A RelE/ParE family toxin from a type II toxin-antitoxin system of Campylobacterota presents a mixed chemical problem: the site combines a strand edge with helices whose hydrophobic side chains lie among lysines and acidic residues. A binder has to cover the greasy patches while accommodating the charges beside them. All structures and binding effects here are computed, not measured.

Target sequence: MKILCTETFEKQLKHILKPMANQNFEDTKKFKTYLDTILINIPTKAAKYKKSVYYDNENVKDVEYEQYTIVFYIDELNNSYVILGIFDKNN

Starting minibinder, 90 residues: MTLEELEKEIEEAEKEYEGFEVLLSAFLYFIEINEDLTEEEVKELYKEYFEEIKKNYDNPDDYDELEKYYKQSLKIVLLKWKIVQKKKNQ

Predicted starting complex, target first:
């Protein structure tokens, strides 16, 4: 089982983390570590998450964490989960 | 080792790394912005990070696999640190 991510997710995450790190590196580490605990456990919880409102695809789901929405794709053919993006739901 | 050789090595290591790619994404960014970290500080930061991931991982049957990825990903983290040091000193 694999948990992959896209370049879009990586760029979006860097944009979120950069201003946080400028304010307080330790808090940013805690934020990222907790985010990663959510992401690594997606396979065991994938059935509980709702179909994404951003994609017309039953295999794309949304995870809400604080003000952010994380979008992931269930790739059943390759037995993997792909994190497609992360964004501030109020922007 | 030259910058070009390090960049080639990290590309090769990243090609062989599969499974928990999402964990590396932002951790490598922390290495980029903390150019003054020593090698021992990088190892300690990554160890602390990964122990927290393991502690919160819901699937205990995969712990051995997760540990294998820790060892493989630590190589990638240290290669990135070396690249940052090379670029800083140019």
């Amino acid at each position: 089982m694999k948990i992959l991510c896209t370049e879009t997710f990586e760029k979006q995450l860097k944009h979120i983390l950069k201003p946080m790190a400028n304010q307080n590196f330790e808090d940013t580490k805690k934020f990222k570590t907790y985010l990663d605990t959510i992401l690594i456990n997606i396979p065991t919880k994938a059935a509980k998450y709702k179909k994404s409102v951003y994609y017309d695809n039953e295999n794309v789901k949304d995870v809400e964490y604080e003000q952010y929405t994380i979008v992931f794709y269930i790739d059943e053919l390759n037995n993997s989960y792909v994190i497609l993006g992360i964004f501030d739901k109020n922007n | 080792m030259t910058l070009e050789e390090l960049e080639k090595e990290i590309e090769e290591a990243e090609k062989e790394y599969e499974g928990f790619e999402v964990l590396l994404s932002a951790f490598l960014y922390f290495i980029e912005i903390n150019e003054d970290l020593t090698e021992e500080e990088v190892k300690e930061l990554y160890k602390e990070y990964f122990e927290e991931i393991k502690k919160n991982y819901d699937n205990p049957d995969d712990y051995d696999e997760l540990e294998k990825y820790y060892k493989q990903s630590l190589k990638i983290v240290l290669l990135k640190w070396k690249i940052v040091q090379k670029k800083k000193n140019q």

The binder meets the target through a loop spanning positions 18 to 26, helices 2 and 3, and the residues just after each of those helices. Each substitution is made in the current lead, initially the starting design.

## Variant 1: position 29

With Y to H at position 29, the target is predicted to be engaged about as well as by the current lead. In helix 2, tyrosine lies against target K14 and K18. Histidine keeps K14, reaches target L17 and K32, and hydrogen-bonds to target E10. Gains and losses across the interface may cancel, and Y29 stays.

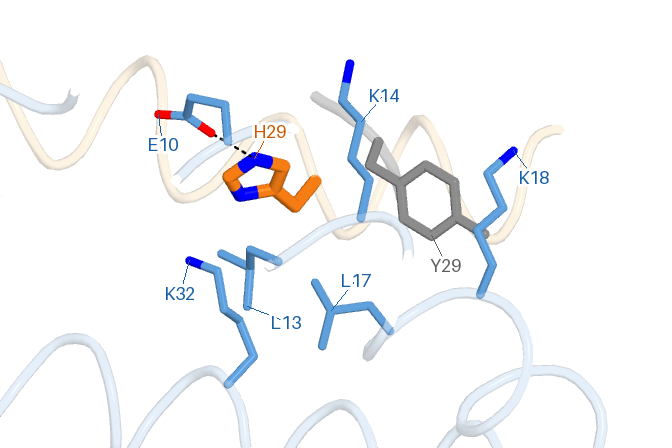
Y to H at position 29, with the old side chain gray, the new one orange, and target residues including E10, K14, L17 and K32 blue. Here and below, any dashes link polar atoms that lie close in one sampled model; the text counts only contacts that most of the models share.

## Variant 2: position 25

If S to Y at position 25 is introduced, the predicted verdict is impaired binding. This loop serine sits against target E10, whereas tyrosine meets target C5. Binder G19 also loses its backbone hydrogen bond to target I3, suggesting that the ring displaces the loop.

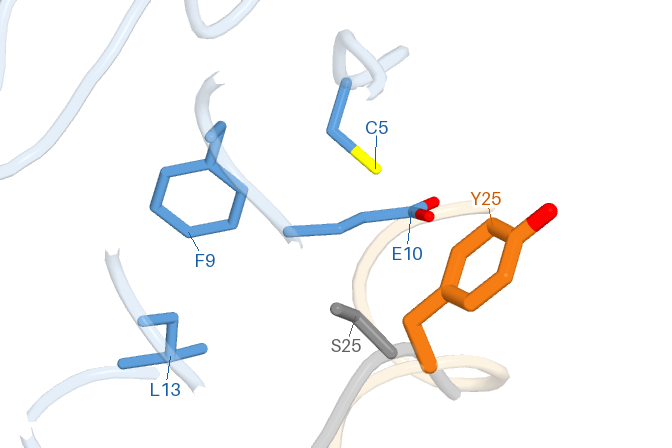
S to Y at position 25, with target C5, F9, E10 and L13.

## Variant 3: position 21

The complex bearing E to R at position 21 is predicted to be tighter than with the current lead. The loop glutamate touches target L4 but puts a negative charge near target E10. Arginine turns that likely repulsion into a salt bridge, and binder R21 and V22 both gain backbone hydrogen bonds to target I3. Matching the charge probably helps the loop pair with the strand. This variant becomes the current lead.

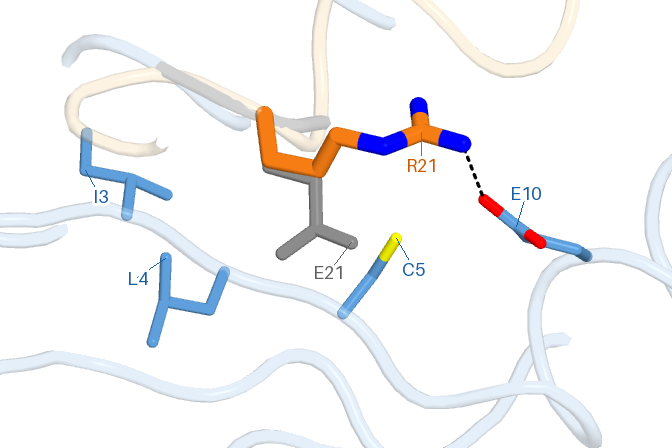
E to R at position 21, with target I3, L4, C5 and E10.

## Variant 4: position 26

With A to Y at position 26, modelled engagement is far worse than with the current lead. Alanine rests against target K32, and tyrosine adds target K29. Earlier in the loop, however, binder E18 loses target K2 and binder G19 loses its bond to target I3. Fitting the ring may pull the loop off the strand.

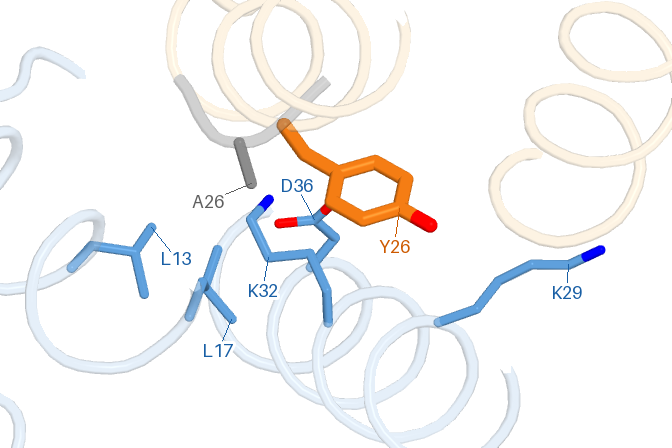
A to Y at position 26, with target L13, L17, K29, K32 and D36.

## Variant 5: position 22

Introducing V to K at position 22 is expected to impair binding severely. The loop valine bonds to the backbone of target I3 and nestles among target I3, C5 and F9. With lysine, the binder cannot be placed reliably, plausibly because burying a charge in this hydrophobic patch is costly.

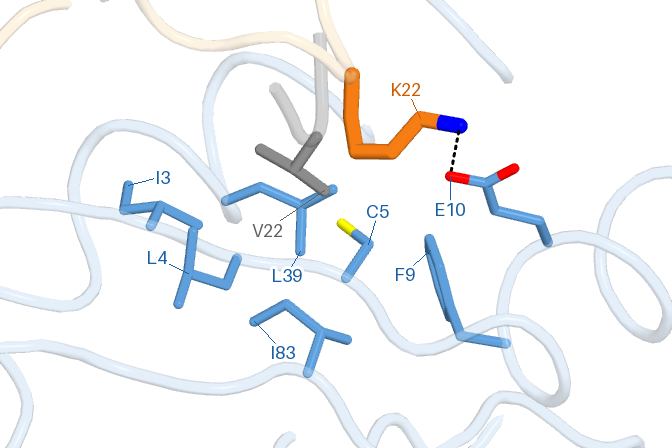
V to K at position 22, with target residues including I3, C5, F9 and I83.

## Variant 6: position 59

The complex bearing N to E at position 59 is computed to be much looser. Both residues touch target T44 from the loop after helix 3. Elsewhere, binder E18 and G19 lose their links to target K2 and I3. The local contact does not explain the drop.

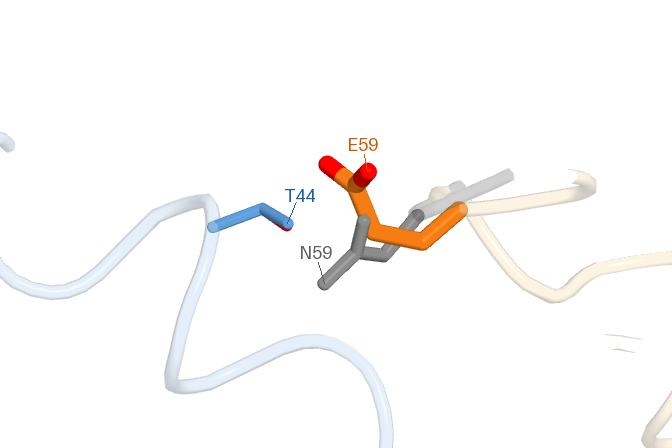
N to E at position 59, with target T44.

## Variant 7: position 18

With E to Q at position 18, the target is predicted to be engaged less well. The loop glutamate lies against target K2 and L4 and forms a salt bridge with K2. Glutamine, similar in size but neutral, only grazes that lysine, so the charge appears to matter.

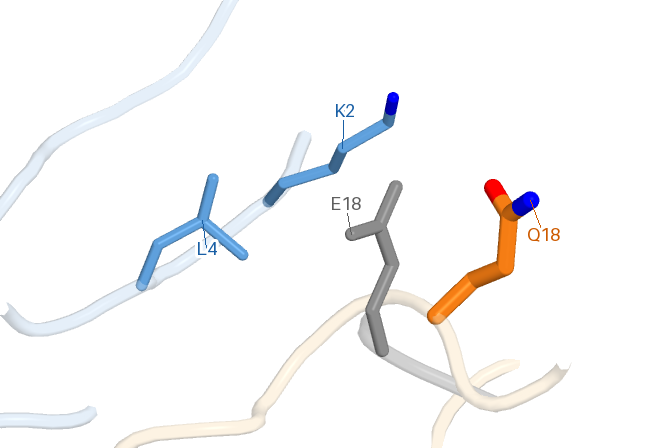
E to Q at position 18, with target K2 and L4.

## Variant 8: position 26

If A to D at position 26 is introduced, the computed verdict is a large impairment. Aspartate keeps alanine's contact with target K32 and adds a salt bridge to it, but sits near the acidic target D36. As with tyrosine, binder E18 and G19 lose their links to the strand. Extra bulk and repulsion may outweigh the new bridge.

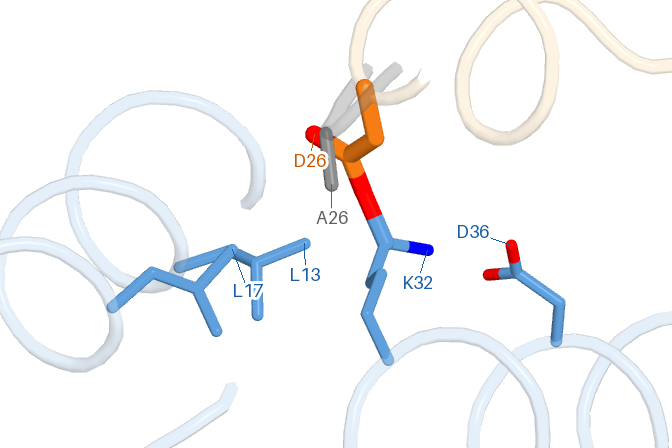
A to D at position 26, with target L13, L17, K32 and D36.

## Variant 9: position 23

The complex bearing L to R at position 23 is expected to be far looser. The loop leucine fits against target D36 and I40, while the arginine variant has no dependable modelled arrangement. Although D36 offers an opposite charge, this spot probably needs compact nonpolar packing.

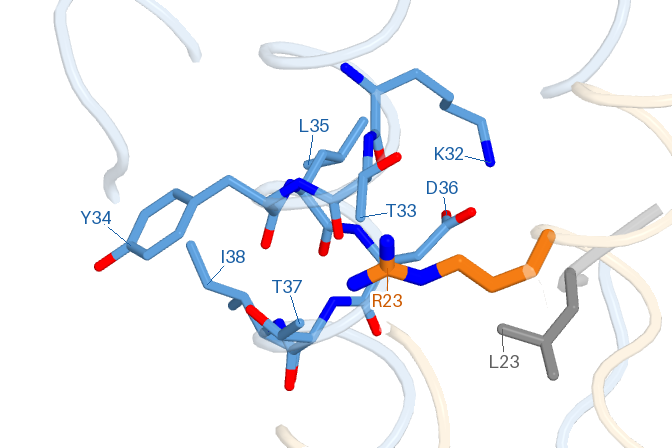
L to R at position 23, laid onto the earlier design's pose, with target residues including K32, T33, D36 and T37.

## Variant 10: position 18

With E to F at position 18, predicted engagement is worse than with the current lead. Phenylalanine gives up the salt bridge to target K2 and finds no lasting partner. The bridge from binder R21 to target E10 also disappears. As with glutamine, removing the charge seems to cost the loop an anchor.

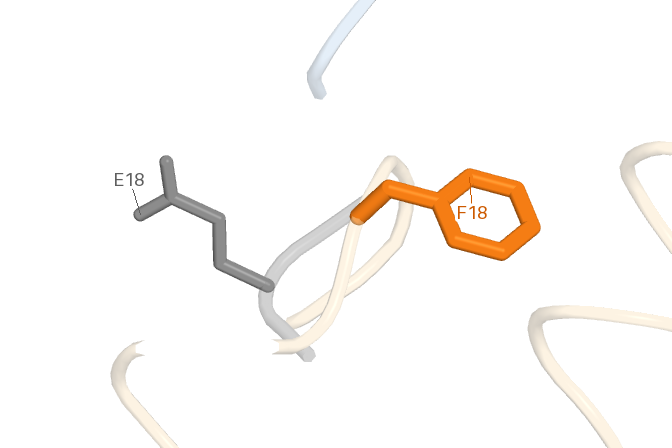
E to F at position 18, with the old binder laid onto the new pose and no target residue near enough to draw.

## Variant 11: position 52

Introducing E to Q at position 52 is predicted to impair binding greatly. Either side chain contacts target T33 from helix 3, leaving no clear local explanation. The losses lie elsewhere: binder E18 parts from target K2, and binder R21 loses its backbone bond to target I3.

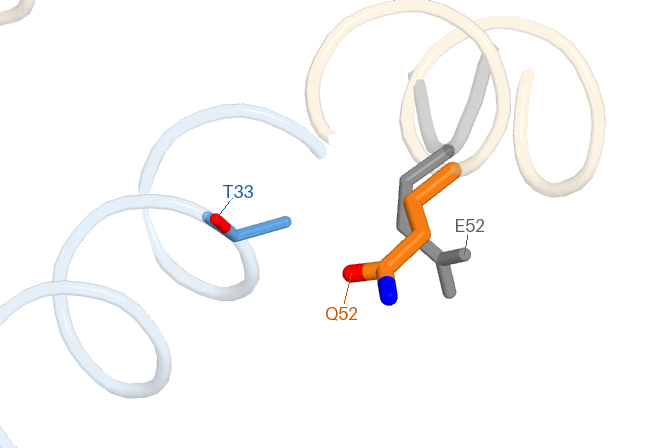
E to Q at position 52, with target T33.

## Variant 12: position 19

The complex bearing G to E at position 19 is modelled as looser. Glutamate preserves glycine's backbone bond to target I3, but binder F20 loses its contact with I3, and binder R21 loses its bonds to target I3 and E10. Glycine may permit a loop shape that its neighbours need.

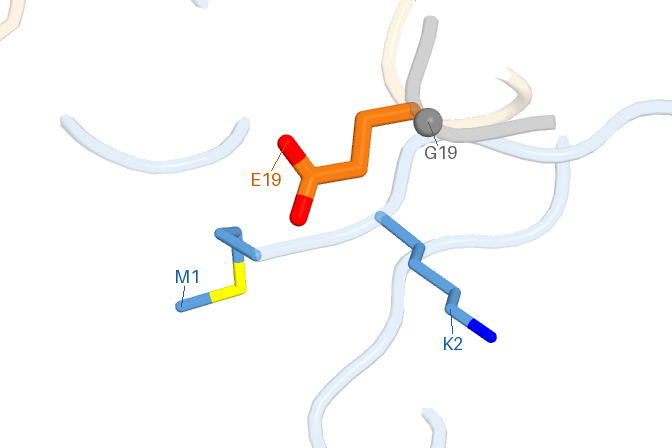
G to E at position 19, with target M1 and K2.

## Variant 13: position 25

With S to T at position 25, the target is expected to be engaged far less well. Threonine touches target E10 as serine does, yet binder E18 loses target K2 and binder R21 loses its backbone bond to target I3. Taken with the tyrosine result, this suggests that the loop tolerates little added bulk here.

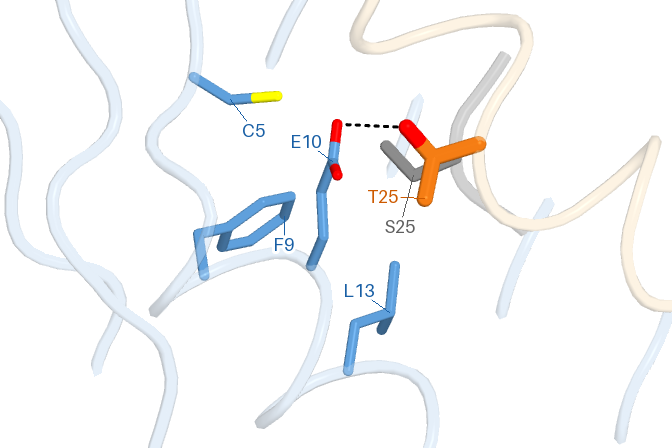
S to T at position 25, with target C5, F9, E10 and L13.

## Variant 14: position 20

If F to L at position 20 is introduced, the prediction is much weaker binding. Leucine still reaches target I3 and I40, but binder R21 loses its bridge to target E10 and binder V22 its backbone bond to I3. The broader aromatic ring may hold the loop in register.

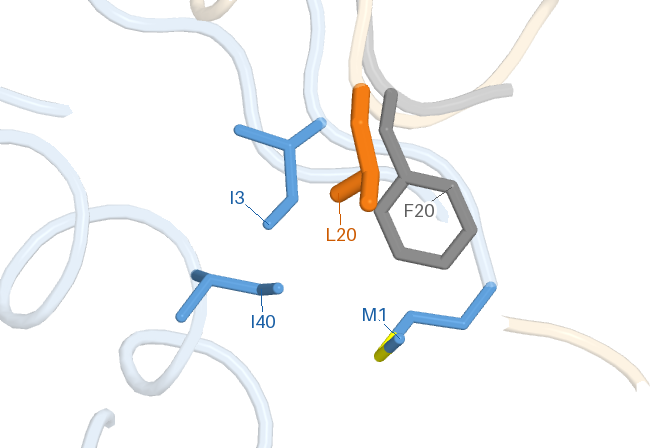
F to L at position 20, with target M1, I3 and I40.

## Variant 15: position 33

The complex bearing I to L at position 33 is predicted to be about as tight as with the current lead. Both isomers lean on target F25 from helix 2, apparently offering equivalent nonpolar surface. I33 stays.

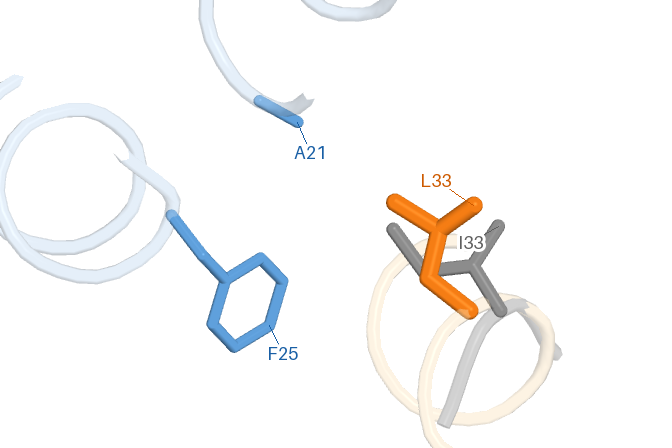
I to L at position 33, with target A21 and F25.

## Variant 16: position 26

With A to G at position 26, the target is predicted to be engaged better. Alanine rests on target K32, whereas glycine only brushes target L13, L17 and K32. Its neighbours gain: binder V22 reaches target I83, binder S25 meets target F9, and binder L23 makes a backbone hydrogen bond to K32. Removing the methyl group may let the loop settle closer, consistent with the poor showing of tyrosine and aspartate. The substitution is kept.

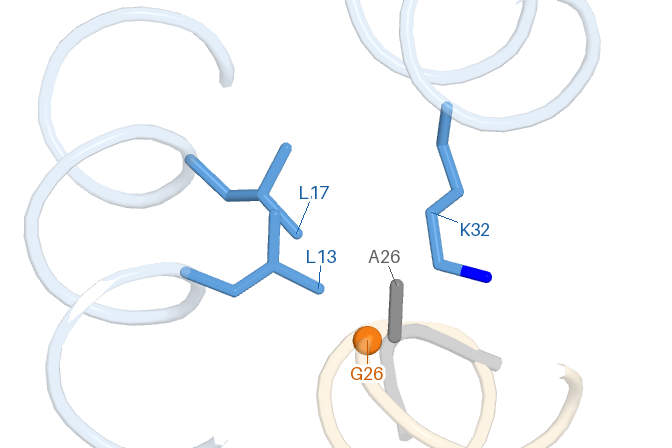
A to G at position 26, with target L13, L17 and K32.

## The resulting design

The best design combines E to R at position 21 with A to G at position 26. Its predicted binding is far better than that of the starting design, and its interface is modelled with confidence.

Final sequence: MTLEELEKEIEEAEKEYEGFRVLLSGFLYFIEINEDLTEEEVKELYKEYFEEIKKNYDNPDDYDELEKYYKQSLKIVLLKWKIVQKKKNQ

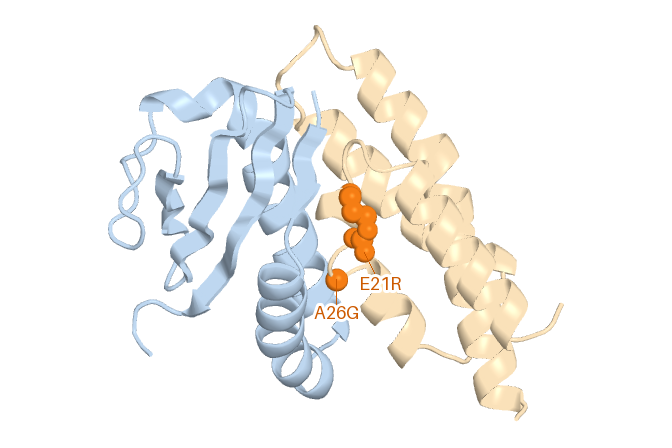
The final complex, with the target pale blue, the binder pale orange and the substituted positions shown as orange spheres.

## What the target wants

The predictions favor a binder loop that pairs with the backbone of target I3 through positions 19, 21 and 22. Complementary charges flank that pairing: an acid at 18 for target K2 and a base at 21 for target E10. They also favor an aromatic ring at 20, nonpolar side chains at 22 and 23, serine at 25, and glycine at 19 and 26.

Beyond the loop, binder Y29, F30 and I33 cover the region around target L17 and F25, while binder Y49 and I53 meet target D36. Positions 29 and 33 each tolerate the one alternative tried, and 30, 49 and 53 are untested. Binder E52 and N59 are best retained, though the reason is unclear.

The predictions argue against positive charge at 22 or 23, neutral replacements at 18, and added bulk at 19, 25 or 26. A new local contact appears to be worth little if the loop loses its hold on the target strand.